# Fitting an antibody Fv to the surface of Aliivibrio VirB7

The surface covered by the antibody lay where helices, strands and loops met on VirB7, a putative type IV secretion system lipoprotein from Aliivibrio. Like many protein surfaces, it mixed nonpolar side chains with polar and charged ones.

Target sequence: MKKLILTALSVLILSGCASNEQQQEIEMLADYRASILASSLPLEMGPLTLIQVKEKQGVVEMIFLDSGNGEISTNQIIEQSITTYCGSKEIRPVLKKGVAYRYLIRNARGQKQNDIFVNEQSCLDRKPTEEE

The binder was an antibody Fv, made of a heavy-chain variable domain (VH) and a light-chain variable domain (VL).

Starting design: VH: EVQLVQSGAEVKKPGESLKISCKGSGYDFSKASVGWVRQMPGKGLEWMGIIHLQILMIRYSPSFQGQVTISADKSITTAYLQWSSLKASDTAMYYCARAGIGTSGGLQYWGQGTLVTVSS VL: DIVMTQTPLSSPVTLGQPASISCRSSQSLLFSSGTNYLSWLQQRPGQPPRLLIYKASNRFSGVPDRFSGSGAGTDFTLKISRVEAEDVGVYYCMQSLKDPYTFGGGTKVEIK

The two are predicted to dock like this:
Amino acid sequence: MKKLILTALSVLILSGCASNEQQQEIEMLADYRASILASSLPLEMGPLTLIQVKEKQGVVEMIFLDSGNGEISTNQIIEQSITTYCGSKEIRPVLKKGVAYRYLIRNARGQKQNDIFVNEQSCLDRKPTEEE
Amino acid sequence: EVQLVQSGAEVKKPGESLKISCKGSGYDFSKASVGWVRQMPGKGLEWMGIIHLQILMIRYSPSFQGQVTISADKSITTAYLQWSSLKASDTAMYYCARAGIGTSGGLQYWGQGTLVTVSS
Amino acid sequence: DIVMTQTPLSSPVTLGQPASISCRSSQSLLFSSGTNYLSWLQQRPGQPPRLLIYKASNRFSGVPDRFSGSGAGTDFTLKISRVEAEDVGVYYCMQSLKDPYTFGGGTKVEIK
């Protein structure tokens, strides 16, 4: 009984530790990427301002305020950013390791306007660009 | 000390591709933004778009969306403007400009311009 | 798009005399922070533009103090207190509040 409980617990701990170690590595990489971006906040980009960057469960969460209230096409900006990230020698390896990026756009009243995730699967789902 | 040096003048035919460059020096390229401005012969200035290098975010003027590609390579501190198929109406002077911190500071430093001539 | 209207289109000036250029926007350029997203550029003949004034009234580094900007909201003015020969060129206002960034049509300053 005690040996069986210890053996079962040891197996669960080892399986959990392997899963936790992989997730912890992803979270540490995402936190490093987030800290680089956060070092220059707030970043004004015309009607968009990047106001917060943080790591959350392996995701680099980028929070934007849109003071133009949708006057620019944020969907087109996000689609272009996905294309750029998938072709980036800097970012693509980070996506391949399991890190994701989140574009969270809020209007001036704090309401969610867009919420888009970019990960390795996002790149695999897209048509290859010939000029990459 | 801040400099933006653009690639040289181009003479092209309609339908040809082209990629022009803008190399920045004297500042931290990866923390800045680079805008592109067109000036057709004898005309005023037109904003084409901008790349925010910190997050690799690109914004286009609607008039140029789908007509050009803006990109950059941080490892050689260079921004690019690219056409897949030039038209005669693309004949113009093209400037790159570094945007100020927070973009509210305007377009602070300008390249010397690249003249693109597209003719049969 | 925010339309930027400059007057005059041409400003012939005697050396040493003042020049004044007006820029009017179709929408207020005043952001909730209190900042006006208005810049003034100078383009000398055969040269790229250069920044003179940003945020309506702030002189950029290296710009002589004979250049000054004023105004808020929709009405802005660039003044040259005493025009010098090197001030010949075309002057543009630009807004950077909303995409697309837009320029005025330009004002050509010439020596009489």

Each round applied one or more substitutions to the best design so far, the current lead. All structures and binding effects came from computation, not measurement. Residues are numbered sequentially along each chain shown, rather than by an antibody numbering scheme.

## The CDR3 loops and CDR-H2

Round 1 tested VL K98Q in CDR-L3. Relative to the starting design, it made the Fv a poorer predicted binder of the target. The substitution removed a positive charge while keeping a long polar side chain. Neither version could be placed reliably on VirB7, so no contact explained the result, and the starting design remained the lead.

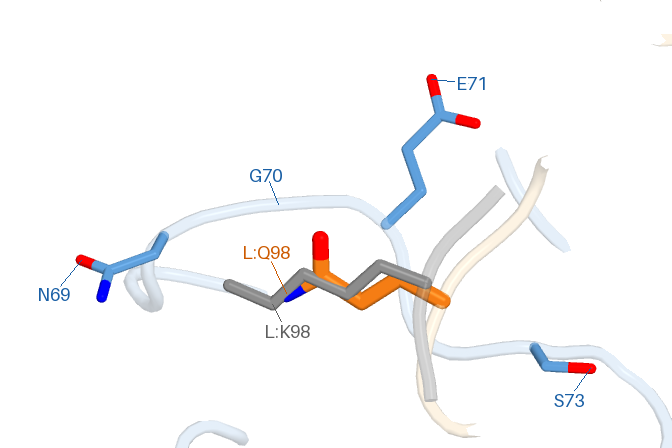
VL K98Q with the old binder laid onto the new pose, showing the old side chain in gray, the new one in orange and target N69, G70, E71 and S73 in blue. Throughout, dashed lines are the polar contacts of just the one model drawn; the text goes by what most predictions agree on, which may be fewer bonds.

Round 2 tested VH I55L in CDR-H2. Judged against the current lead, it conferred diminished predicted binding. Leucine has the same size as isoleucine but branches one carbon farther from the backbone. With the binding geometry uncertain on both sides, the cost could not be traced to a contact, and I55 was kept.

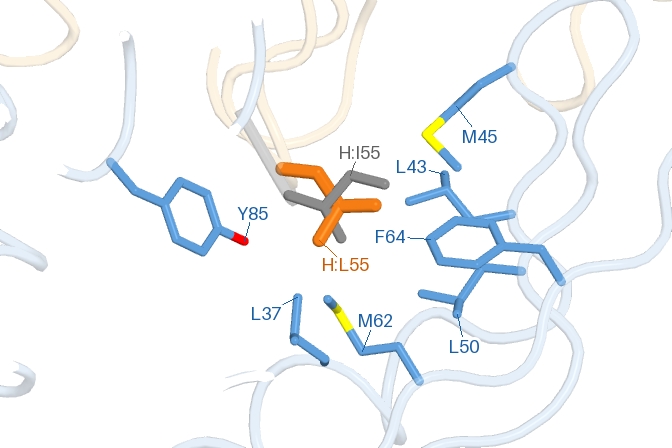
VH I55L among target residues including L37, M45, F64 and Y85.

In round 3, VH T103S in CDR-H3 and VL D99Y in CDR-L3, applied together, yielded what was predicted to be a looser binder. One removed a methyl group, and the other exchanged a carboxylate for an aromatic ring. There was no dependable model of either complex, and neither substitution could be blamed alone. Both were dropped.

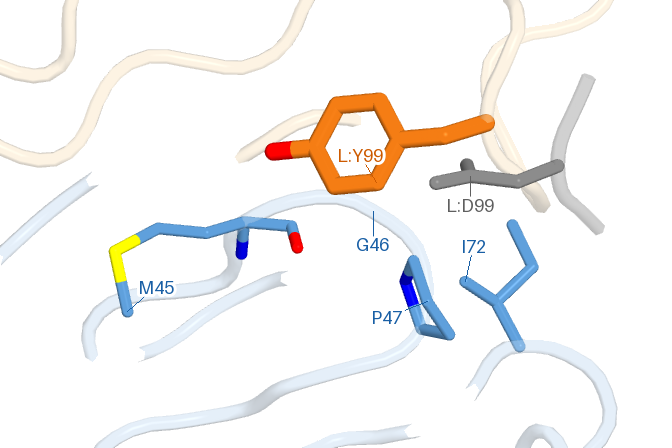
VL D99Y beside target M45, G46, P47 and I72.

Round 4 tested VH M57W in CDR-H2. Relative to the current lead, it made the Fv a poorer binder in the prediction. A rigid indole can be harder to accommodate than a flexible methionine, but the antibody's placement was too uncertain to show a clash. M57 stayed.

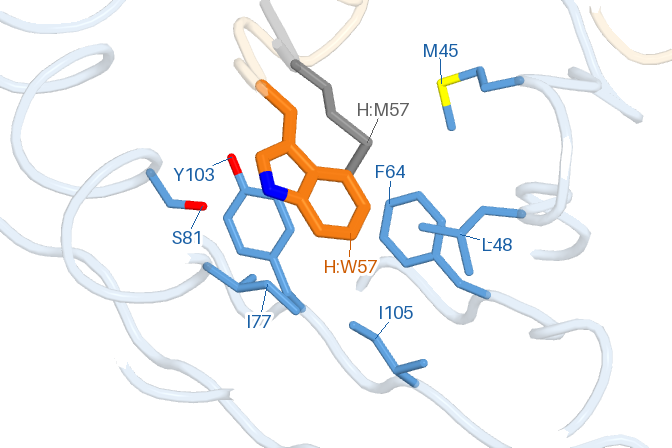
VH M57W near target residues including M45, L48, F64 and I77.

## Along CDR-H2

Round 5 tested VH Q54L. Judged against the current lead, it conferred improved predicted binding. The glutamine version had no settled position on the target, whereas the leucine version did, with VH L54 resting against target L37 and L43. A nonpolar side chain probably suited these leucines better than an amide, which gives up hydrogen bonds to water when buried. This variant became the lead.

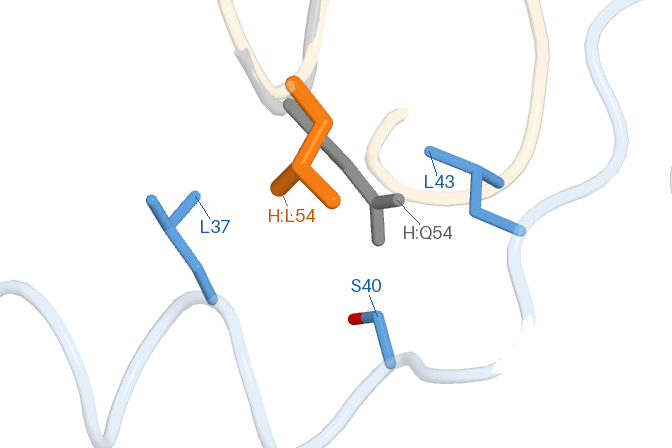
VH Q54L beside target L37, S40 and L43.

In round 6, VH H52M, applied to this binder, yielded a looser predicted complex. The histidine had lain against target M45, and with methionine the Fv no longer had a well-defined placement. The flat, partly polar ring may have supplied a shape that a flexible chain could not, even beside a nonpolar partner. H52 was retained.

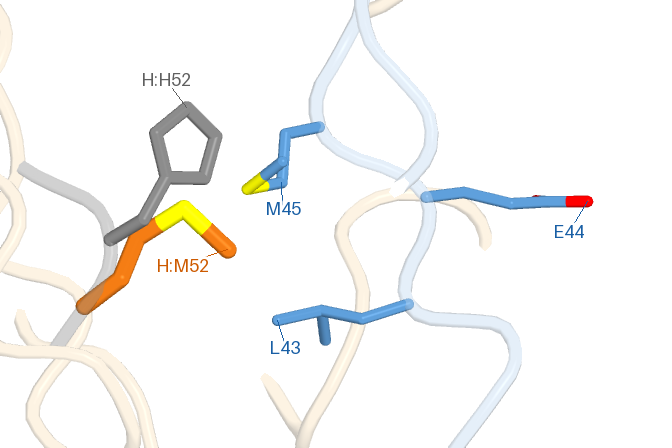
VH H52M near target L43, E44 and M45.

Round 7 revisited VH I55L, now alongside VH L54. Relative to the current lead, it made the Fv a far poorer predicted binder. The isoleucine had nestled among target L37, M45, M62 and F64, while its backbone formed a hydrogen bond to target Y85. With leucine, no reliable binding geometry remained. Branching next to the backbone may have helped both to fill this site and to shape the loop, so an apparently conservative exchange need not be a mild one. I55 stayed.

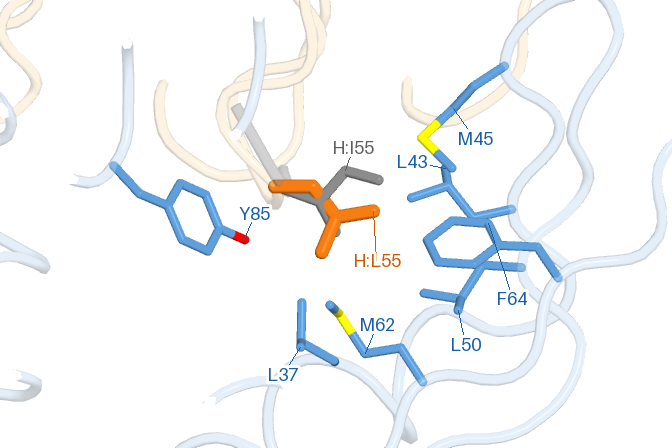
VH I55L with target L37, M45, M62, F64, Y85 and their neighbors.

Round 8 tested VH I58L. Judged against the current lead, it conferred greatly diminished predicted binding. The isoleucine had leaned on target Q80, and the leucine variant could not be positioned with confidence. That modest contact hardly explained so large a loss, which suggested that I58 might also support the loop's conformation. The substitution was rejected.

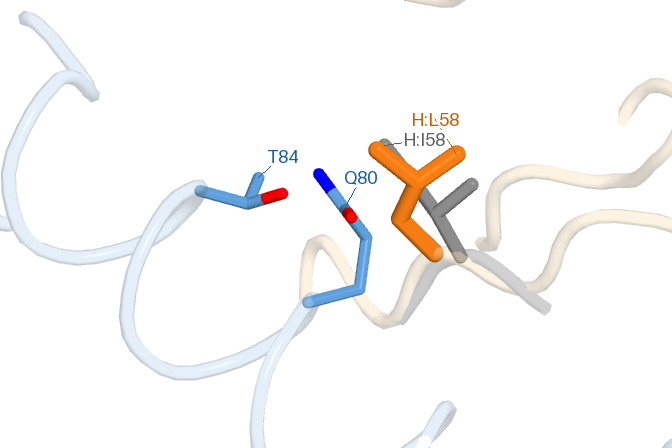
VH I58L beside target Q80 and T84.

## CDR-H3, CDR-L1 and the edge of CDR-H2

In round 9, VH T103I yielded a binder predicted to be about equivalent to the current lead. The threonine had only grazed target E44, and the isoleucine found no steady partner. Elsewhere, VH M57 and R59 gained packing against target I77. However, hydrogen bonds from the VH G102 backbone to target E44 and from VL Y37 to target S67 disappeared, as did the contact of VL F31 with target A108. Gains and losses may have cancelled, and the lead kept T103.

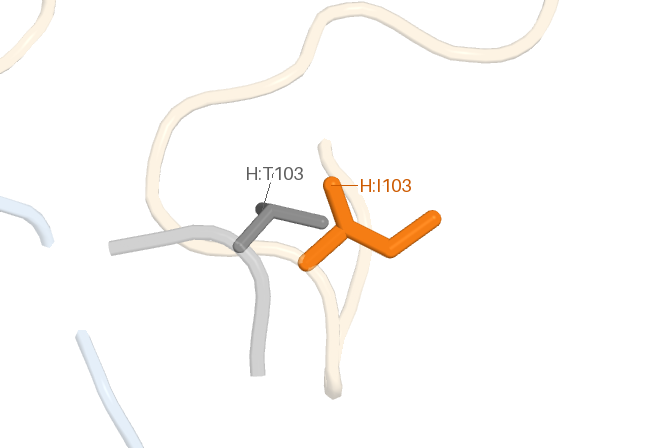
VH T103I, with no target residue close enough to be drawn.

Round 10 tested VL F31H in CDR-L1. Relative to the current lead, it made the Fv a better predicted binder. The phenylalanine had touched target S67 and A108, while the histidine stayed against S67 and added a hydrogen bond to it. A polar ring plausibly suited the serine better, although VL Y37 lost its own hydrogen bond to S67 and VL L97 lost contact with target G68. H31 was carried forward.

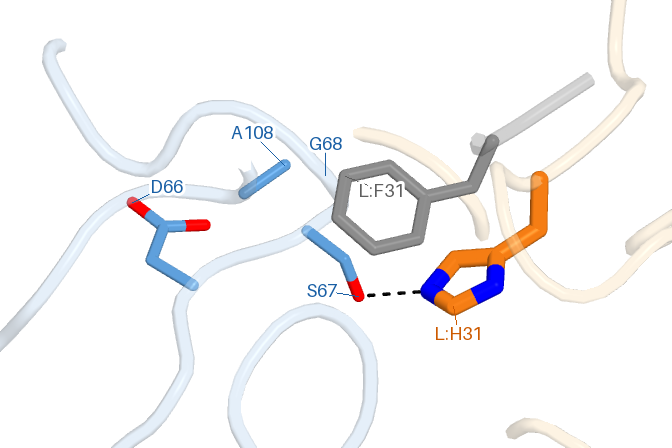
VL F31H near target D66, S67, G68 and A108.

Round 11 tested VH R59M in CDR-H2. Judged against the current lead, it conferred weaker computed binding. The arginine had rested on target P47, whereas the methionine met target I72, and VL Y101 gained contact with target G46. These shifts did not clearly explain the decline, and the arginine had no salt bridge with the target to lose. R59 remained.

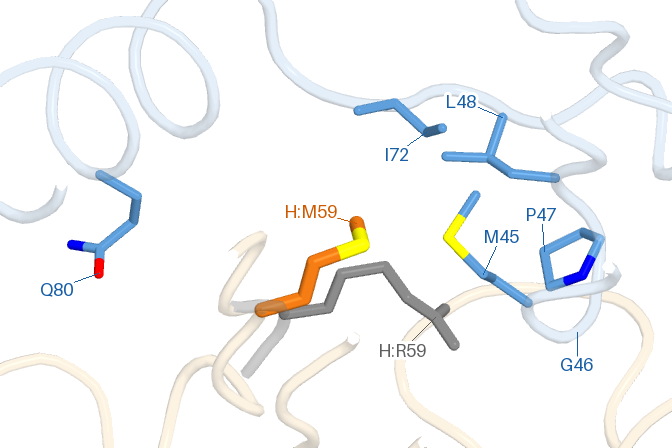
VH R59M among target residues including M45, P47 and I72.

## CDR-L3 and the target's loops

In round 12, VL S96G and VL K98Q, applied together, yielded a tighter predicted binder. The serine had brushed target G46 and P47, and the glycine made no lasting contact. The glutamine settled against target N69, which the lysine had scarcely reached. Contacts also formed between VH I58 and target T84, VH K74 and target E90, and VL Y37 and target E44, while VL H31 let go of target S67.

K98Q alone had been unfavorable in round 1. Glycine may have freed the loop to position the glutamine, but the lead had also changed since then, so neither substitution could take the credit alone. Both were kept.

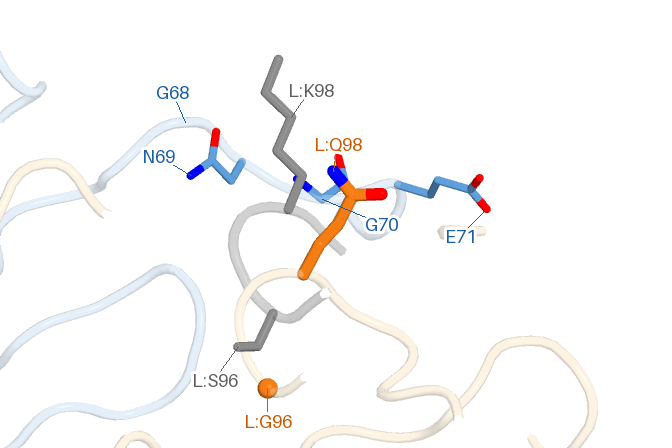
VL S96G and K98Q with target G68, N69, G70 and E71.

## Around target E44

Round 13 tested VH T103D. Relative to the current lead, it made the Fv a better binder in the model. The threonine had only skimmed target E44 and G46, whereas the aspartate's backbone formed a hydrogen bond with the backbone of E44. The gain came despite lost packing of VH L54, I55 and I58 against target S40, M62 and T84, respectively.

Charge attraction could not explain an aspartate pairing with a glutamate. More likely, aspartate let the main chain adopt a geometry less accessible to the beta-branched threonine and isoleucine. D103 joined the lead.

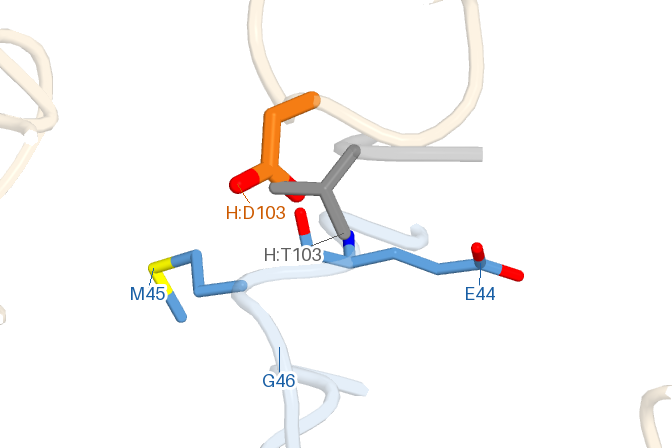
VH T103D beside target E44, M45 and G46.

Round 14 tested VL Y37K in CDR-L1. Judged against the current lead, it conferred stronger predicted binding. The tyrosine had by then been hydrogen bonded to target E44, and the lysine replaced that link with a salt bridge, probably a better match for the carboxylate. VH L56 also gained contact with target I91, VL D99 met target P47, and VL Y101 formed a hydrogen bond to the backbone of target G46. VH L54 lost touch with target L43. K37 was kept.

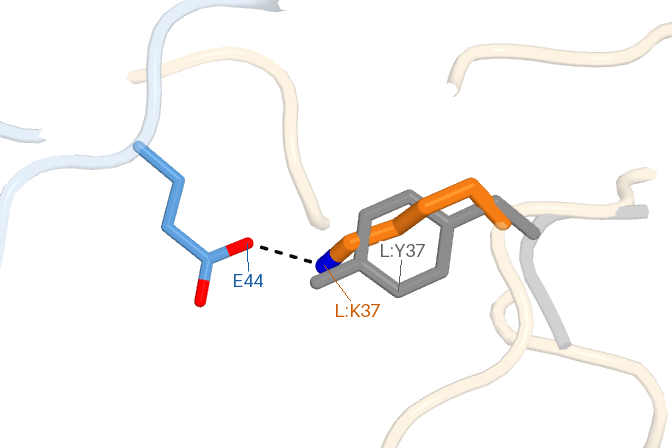
VL Y37K beside target E44.

## The interface as a whole

The best design came from round 14 and carried VH Q54L and T103D with VL F31H, Y37K, S96G and K98Q. It was predicted to bind far better than the start, and its interface was modelled with confidence.

Final design: VH: EVQLVQSGAEVKKPGESLKISCKGSGYDFSKASVGWVRQMPGKGLEWMGIIHLLILMIRYSPSFQGQVTISADKSITTAYLQWSSLKASDTAMYYCARAGIGDSGGLQYWGQGTLVTVSS VL: DIVMTQTPLSSPVTLGQPASISCRSSQSLLHSSGTNKLSWLQQRPGQPPRLLIYKASNRFSGVPDRFSGSGAGTDFTLKISRVEAEDVGVYYCMQGLQDPYTFGGGTKVEIK

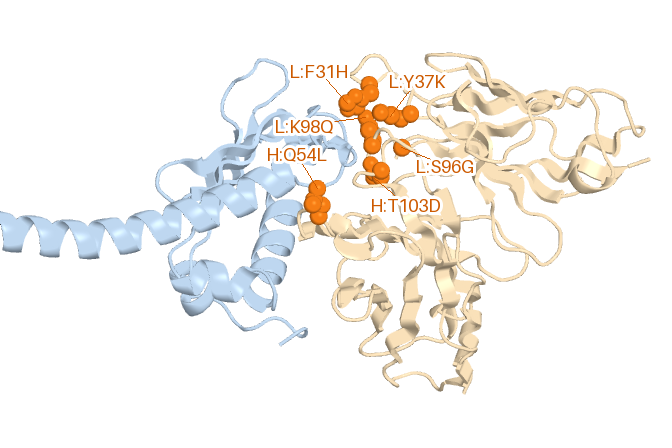
The whole final complex, with the target in pale blue, the binder in pale orange and the side chains that differ from the start as orange spheres.

The predictions favored a nonpolar CDR-H2 lying across the target's helices and strands. VH L54, I55, L56 and M57 together covered target L37, M45, L48, F64, I77, Y85 and I91. VH H52 and R59 added packing against target M45, and VH I101 of CDR-H3 covered target S40 and L43.

Around that core, the models favored specific polar partners: lysines at VL 37 and VH 74 for target E44 and E90, and aspartate at VH 103 and tyrosine at VL 101 for hydrogen bonds along the target backbone from E44 to G46. Glutamine at VL 98, accompanied by glycine at VL 96, suited the loop at target N69 and G70. Histidine was preferred at VL 31 when tested, although its contact did not persist.

The predictions argued most strongly against leucine at VH 55 or 58, and also against methionine at VH 52 or 59 and, in the starting background, tryptophan at VH 57. Overall, they favored nonpolar side chains of a matching shape, bordered by hydrogen bonds and salt bridges, over simply adding bulk or hydrophobicity.